# Tuning a minibinder against SgcB

The starting design is a 65-residue minibinder that rests its third and fourth helices against SgcB, a putative phosphotransferase enzyme IIB component from Escherichia coli. All structures and binding effects here are computed, not measured in a laboratory.

Target sequence: MKKILVACGTGMSTSTMIAHKLQEFLTEQGISATTAQCCLNEIPLNCNGMDLIVTSMRTNSDYGIPTLNGAALLTGINDDALKQQIKALLTQ

Starting design: PSFFTKKQLEALIRRVFDGGSDETKRQLYRALKQFGLEDFYDHFLDNVKTEEELEKFIDFILANA

Computed backbone of the complex, before any changes:
């Protein structure tokens, strides 16, 4: 069971949309995962035990966990590259 | 407080794509924030490189504004 933290800067609606798209993709790939959501400033409080962090914005912080911008899942721009990165990180 | 129309938001997206100044980028961020879409600002700067991608991004933003 993989654990993913989804974080955004505008409250929970963007992260909820990203989490839904992410779960759809992972289900299609046969990857068992759960998502949790928080604001960007809460990542340090919530990132322990997570396998991946997916944000809606650029971050300059290193949380010790792979971190990706998930906005491509919503816009469809460059989303194939993002999906391959996510799959590689979660299947190692 | 600033008020941005959807037409002004589209114009700002196009201006930044065409090589906008730091001031134009700040205006774009504020316009996106007015519509609750500021989370897409970095994605735009990092990933929208072609005219096709620009039009797709604009369609997405206006559909959600």
């Amino acid at each position: 069971m993989k654990k993913i933290l989804v974080a955004c800067g505008t409250g929970m609606s963007t992260s909820t949309m990203i989490a839904h798209k992410l779960q759809e993709f992972l289900t299609e790939q046969g990857i068992s995962a759960t998502t949790a959501q928080c604001c960007l400033n809460e990542i340090p409080l919530n990132c322990n035990g997570m396998d991946l962090i997916v944000t809606s914005m650029r971050t300059n912080s290193d949380y010790g966990i792979p971190t990706l911008n998930g906005a491509a899942l919503l816009t469809g721009i460059n989303d194939d590259a993002l999906k391959q990165q996510i799959k590689a990180l979660l299947t190692q | 407080p600033s008020f941005f129309t959807k037409k002004q938001l589209e114009a700002l997206i196009r201006r930044v794509f065409d090589g906008g100044s730091d001031e134009t980028k700040r205006q774009l961020y504020r316009a996106l924030k007015q519509f609750g879409l500021e989370d897409f600002y970095d994605h735009f700067l990092d990933n929208v490189k072609t005219e096709e991608e620009l039009e797709k991004f604009i369609d997405f933003i206006l559909a959600n504004a």

On binder helix 3, Asp39 hydrogen-bonds to the target's Thr10, Thr14 and Ser56, while Asp42 and Asp46 form salt bridges with target Arg58. Binder Phe40, His43, Phe57 and Phe60 cover a largely nonpolar target patch running from Ala71 to Ile77.

Each trial makes substitutions in the incumbent, the best binder so far.

## Trial 1

Binder Asp39 bonds to three target hydroxyl groups, and Asp46 pairs with target Arg58. Does D39Q + D46Y strengthen predicted binding?

Result: No, predicted binding gets far weaker, and the starting design stays. The variant cannot be placed reliably on the target, so its contacts are unknown. Removing two negative charges probably costs both hydrogen bonding and ion pairing, though their shares cannot be separated.

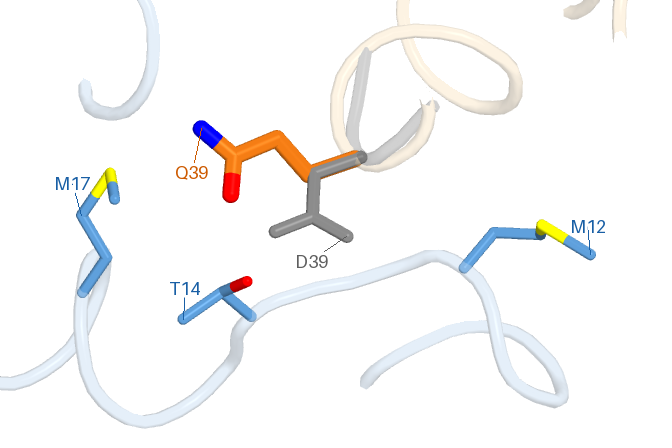
D39Q with target Met12, Thr14 and Met17, showing the old side chain in gray, the new in orange and target residues in blue. The close-ups each come from a single predicted structure, whose polar contacts are dashed; only those that persist from model to model count as bonds in the text.

## Trial 2

Binder Glu38 touches target Thr10, while His43, Val48 and Phe60 lie on the target's nonpolar patch, where His43 also hydrogen-bonds to Thr75. How does E38T + H43A + V48F + F60Y alter modelled recognition of the target?

Result: Modelled recognition worsens greatly, and the incumbent stands. No trustworthy binding arrangement emerges. Alanine cannot fill the space of a histidine ring, which makes H43A a plausible cause, but any of the four may contribute.

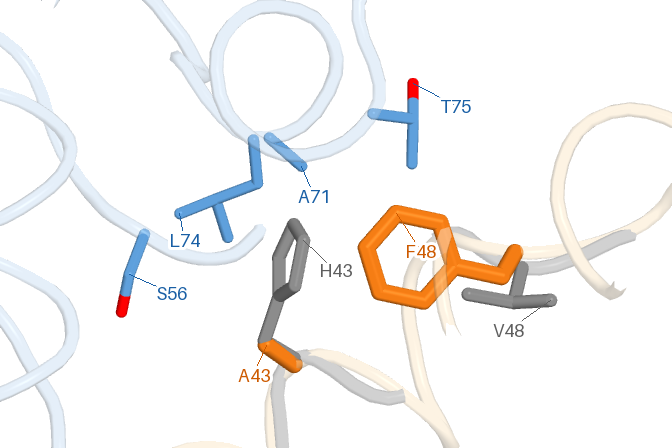
H43A + V48F with target Ser56, Ala71, Leu74 and Thr75.

## Trial 3

Binder Gly36 has no stable target contact. Lys56 lies against target Gly76 and Ile77 and hydrogen-bonds to the Gly76 backbone. Is G36Y + K56T enhancing, neutral or detrimental for predicted affinity?

Result: Roughly neutral in the prediction, so neither substitution is kept. Tyr36 finds no steady partner, and Thr56 retains only target Ile77. Binder Glu38 gains a hydrogen bond to target Thr10, while Val48 leaves target Ile77. The lysine's hydrogen bond seems dispensable, or the new bond offsets its loss.

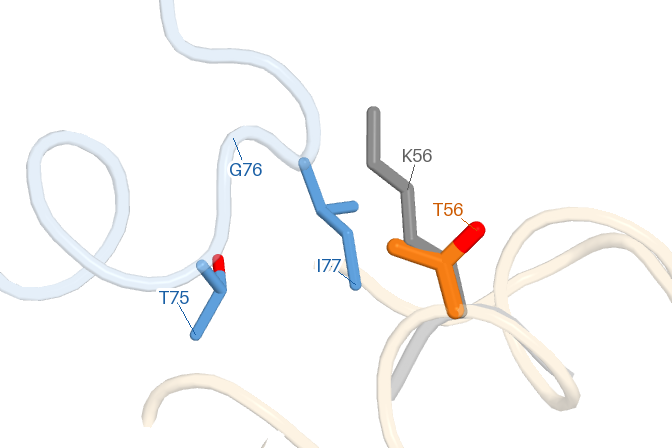
K56T with target Thr75, Gly76 and Ile77.

## Trial 4

Binder Ile13 and Arg15, on helix 1, have no lasting target contacts, while Glu53 touches target Ile77. Does I13M + R15Q + E53D strengthen the binder's predicted hold?

Result: Yes, predicted binding strengthens slightly, and this becomes the incumbent. Asp53 still meets target Ile77, and Met13 and Gln15 stay out of the interface. Binder Asp39, Phe40 and Val48 lose packing against target Thr14, Thr75 and Ile77, respectively. The contacts do not explain the small gain.

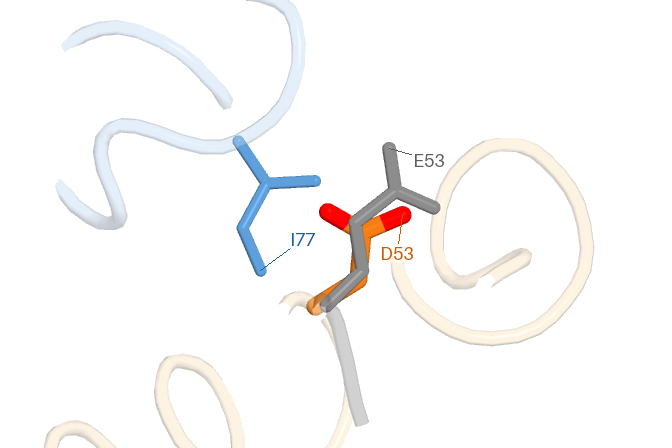
E53D with target Ile77.

## Trial 5

Binder Thr24, Arg30, Lys49 and Glu51 all lack steady partners on the target. Is T24E + R30L + K49T + E51K predicted to strengthen or weaken binding?

Result: Neither; predicted binding stays about the same, and the variant is set aside. The new residues likewise stay out of the interface, although binder Phe40 regains target Thr75 and Lys56 bonds to the target's Gly76 backbone. Charge changes at these sites appear tolerated, at least together.

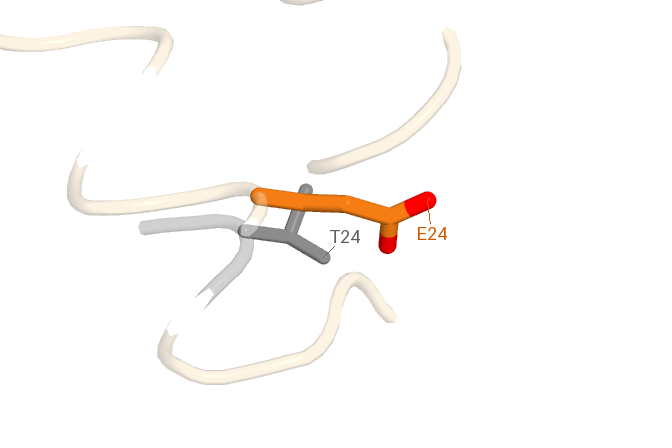
T24E, with no target residue near enough to draw.

## Trial 6

Binder His43 nestles against target Ala71, Ala72, Thr75 and Ile77 and hydrogen-bonds to Thr75. Lys49 has no regular target contact. Does H43F + K49R reduce predicted affinity?

Result: No, predicted affinity is left about as it is, and the incumbent remains. Phe43 covers the same residues without the hydrogen bond. The binder's Gly36 backbone gains a bond to target Thr10, but Asp42 loses its hydrogen bond and salt bridge to target Arg58, and Phe57 leaves target Ile77. Ring packing at position 43 may matter more than its hydrogen bond.

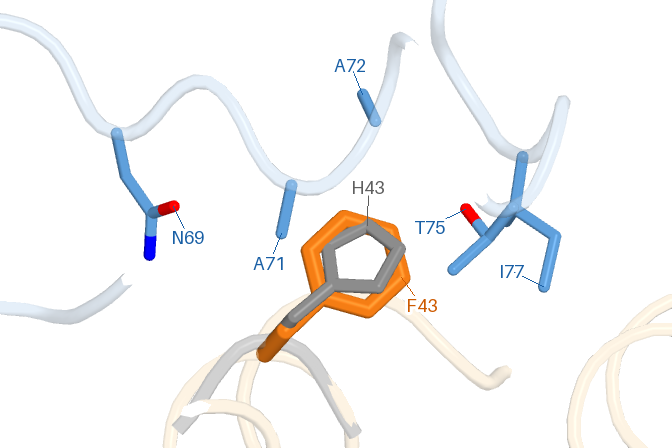
H43F with target Asn69, Ala71, Ala72, Thr75 and Ile77.

## Trial 7

Binder Ser2 lies outside the interface, while Phe40 now presses on target Thr14, Ala71 and Leu74. Does S2P + F40L strengthen computed binding?

Result: Yes, computed binding strengthens, and both substitutions carry forward. Leu40 touches only target Ala71. Binder Phe60 gains target Met17, while His43 loses target Ile77. A compact side chain may let the helices settle differently, though a contribution from Pro2, still outside the interface, cannot be excluded.

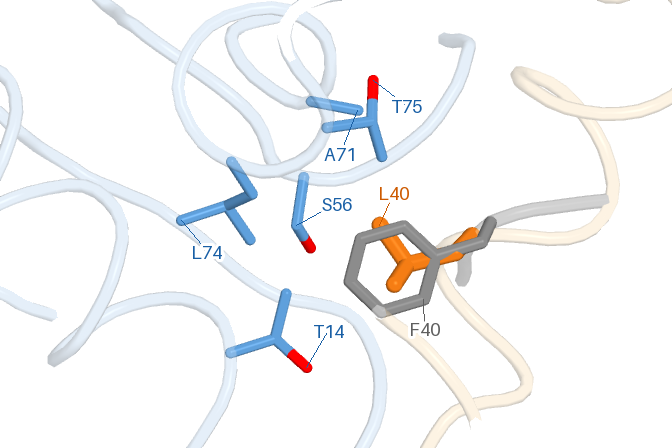
F40L with target Thr14, Ser56, Ala71, Leu74 and Thr75.

## Trial 8

Binder Asp39 now hydrogen-bonds to the target's Gly9 backbone and Ser56 and touches Met57. His43 contacts target Ala71 and Ala72 and bonds to Thr75. How does D39H + H43V alter predicted recognition?

Result: Predicted recognition worsens sharply, and the pair is discarded. The complex is too uncertain to assign contacts. Histidine is probably a bulky, poor replacement for a carboxylate accepting hydrogen bonds, and valine may cover too little of the nonpolar patch.

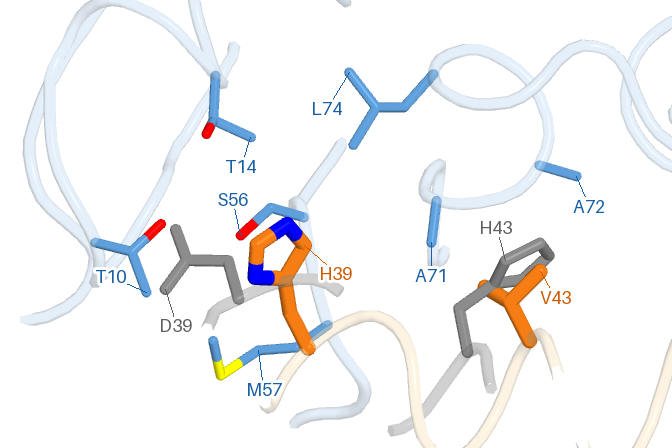
D39H + H43V with target residues including Thr10, Ser56, Met57, Ala71 and Ala72.

## Trial 9

Binder Gly36 only grazes target Ser13 and Thr14. Asp42 lies against target Arg58 and bonds to its backbone. Is G36S + D42K enhancing, neutral or detrimental for modelled affinity?

Result: Strongly detrimental in the model, so the incumbent holds. There is no dependable bound structure. Lysine beside the target's arginine would be expected to repel it, and replacing glycine could also strain the binder's loop.

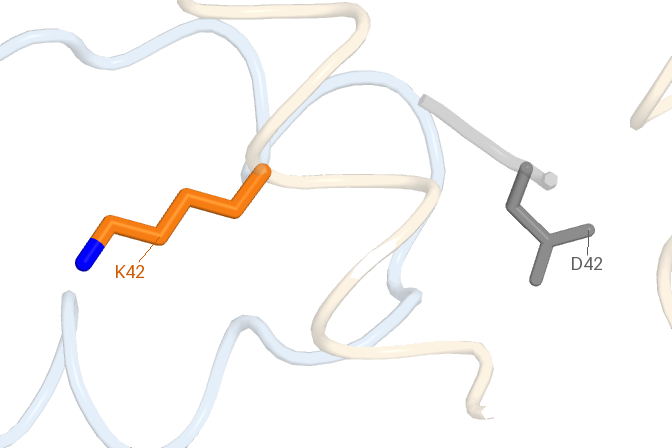
D42K, with no target residue within drawing range.

## Trial 10

Binder Asp39 bonds to target Gly9 and Ser56, and His43 to target Thr75. Thr5 and Glu52 have no stable target partners. Does T5S + D39E + H43F + E52K strengthen the binder's expected grip?

Result: No, expected binding gets much weaker, and nothing is kept. Glu39 hydrogen-bonds to target Thr14, Ser56 and the Gly9 and Thr10 backbones, Phe43 covers the nonpolar patch, and binder Asn64 reaches target Met17. However, binder Leu40 loses target Ala71, and Asp42 loses its packing and hydrogen bond with target Arg58.

Since H43F is tolerated in trial 6, the longer Glu39 is the leading suspect: it may displace helix 3 despite its added hydrogen bonds.

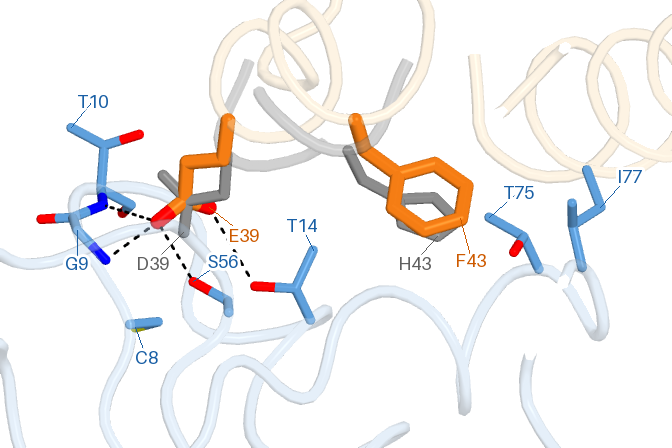
D39E + H43F with target residues including Gly9, Thr10, Thr14, Ser56 and Thr75.

## Trial 11

Binder Leu40 rests on target Ala71, while Phe3 and Thr24 sit outside the interface. Is F3H + T24E + L40M predicted to strengthen or weaken binding?

Result: It is predicted to weaken binding, and the incumbent stays. Met40 reaches target Ala71 and Leu74, binder Glu38 gains packing on target Thr10, and His3 and Glu24 find no steady partner. These contacts do not account for the decline; losing Phe3 might affect the binder's own fold.

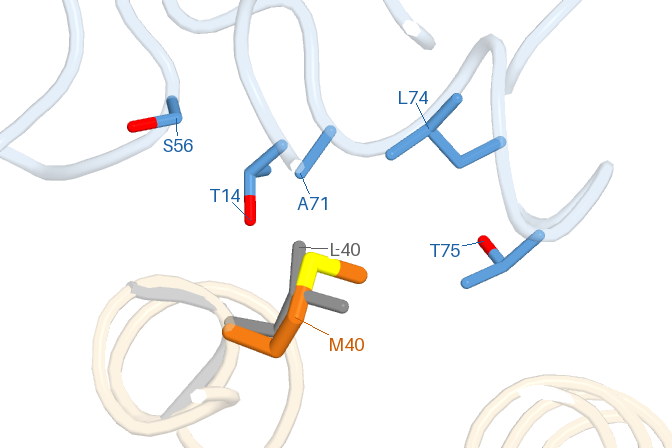
L40M with target Thr14, Ser56, Ala71, Leu74 and Thr75.

## Trial 12

Binder Pro1 and Lys49 in loops, Leu45 on helix 3 and Asp59 on helix 4 make no lasting target contact. Does P1Q + L45E + K49R + D59N reduce predicted affinity?

Result: No, it raises predicted affinity, and all four enter the incumbent. Glu45 forms a salt bridge with target Arg58, and binder His43 regains target Ile77. The other new residues remain outside the interface. Another carboxylate alongside binder Asp42 and Asp46 is the likeliest reason, although L45E is not tested alone.

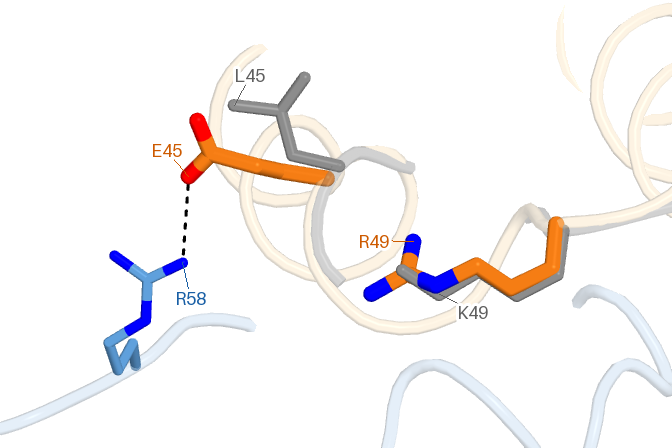
L45E + K49R with target Arg58.

## Trial 13

Binder Leu40 now touches target Thr14 and Ala71. Phe4, Thr5 and Asp18 have no consistent target contacts. Does F4Y + T5S + D18N + L40M strengthen predicted binding?

Result: No, predicted binding stays about the same, and the incumbent is retained. Of the new residues, only Met40 meets the target, at Ala71. Binder Glu38 and Asp42 gain packing on target Thr10 and Met57, while binder Asp39 and Phe57 lose target Met57 and Thr75, respectively. Taken with trial 11, this suggests methionine can be tolerated but offers no evident advantage.

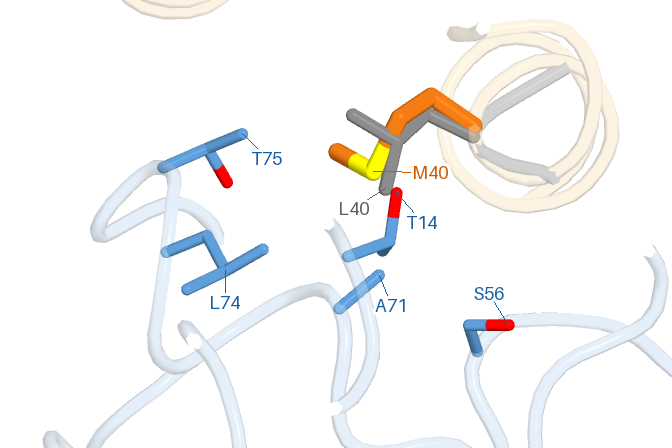
L40M beside target Thr14, Ser56, Ala71, Leu74 and Thr75.

## Trial 14

Binder Glu38 hydrogen-bonds to target Thr10, Asp39 to target Gly9 and Ser56, and His43 to target Thr75. Glu45 pairs with target Arg58. How does E38D + D39E + H43F + E45L alter computed recognition?

Result: Computed recognition becomes far worse, and the incumbent stands. Asp38 and Leu45 lose their target partners. Glu39 bonds to target Gly9, Thr14 and Ser56, and Phe43 keeps the packing without the hydrogen bond. Binder Leu40 leaves target Thr14 and Ala71, and Asp42 loses its bond to the target's Arg58 backbone. As in trial 10, Glu39 may shift the helix, here compounded by a lost salt bridge.

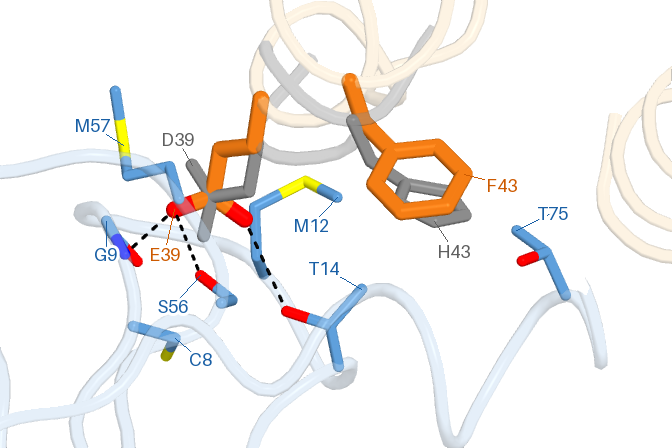
D39E + H43F with target residues including Gly9, Met12, Thr14, Ser56, Met57 and Thr75.

## What the target wants

The best design comes from trial 12 and is predicted to bind far better than the start, with a confidently modelled interface. It carries P1Q + S2P + I13M + R15Q + F40L + L45E + K49R + E53D + D59N.

Final design: QPFFTKKQLEALMRQVFDGGSDETKRQLYRALKQFGLEDLYDHFEDNVRTEEDLEKFINFILANA

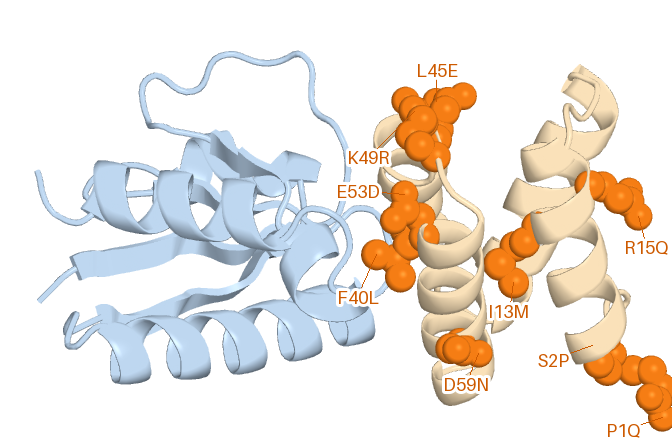
The final complex, with the target pale blue, the binder pale orange and side chains that differ from the start as orange spheres.

The predictions favor an acidic helix 3 on the binder. A short carboxylate at position 39 meets target Gly9 and Ser56, Glu38 reaches target Thr10, and Asp42, Glu45 and Asp46 gather around target Arg58. Binder Asn47 adds a hydrogen bond to target Asn78.

Against the target's Ala71 to Ile77 patch, they favor leucine at binder position 40 and a ring at 43, with histidine retained and phenylalanine tolerated in one setting. Binder Phe57 and Phe60 extend the nonpolar cover, while Asp53 and Lys56 flank target Ile77.

The predictions argue against lengthening or neutralising binder Asp39, shrinking position 43, and removing or reversing negative charge near target Arg58. Because every trial combines substitutions, these preferences for single positions remain inferences.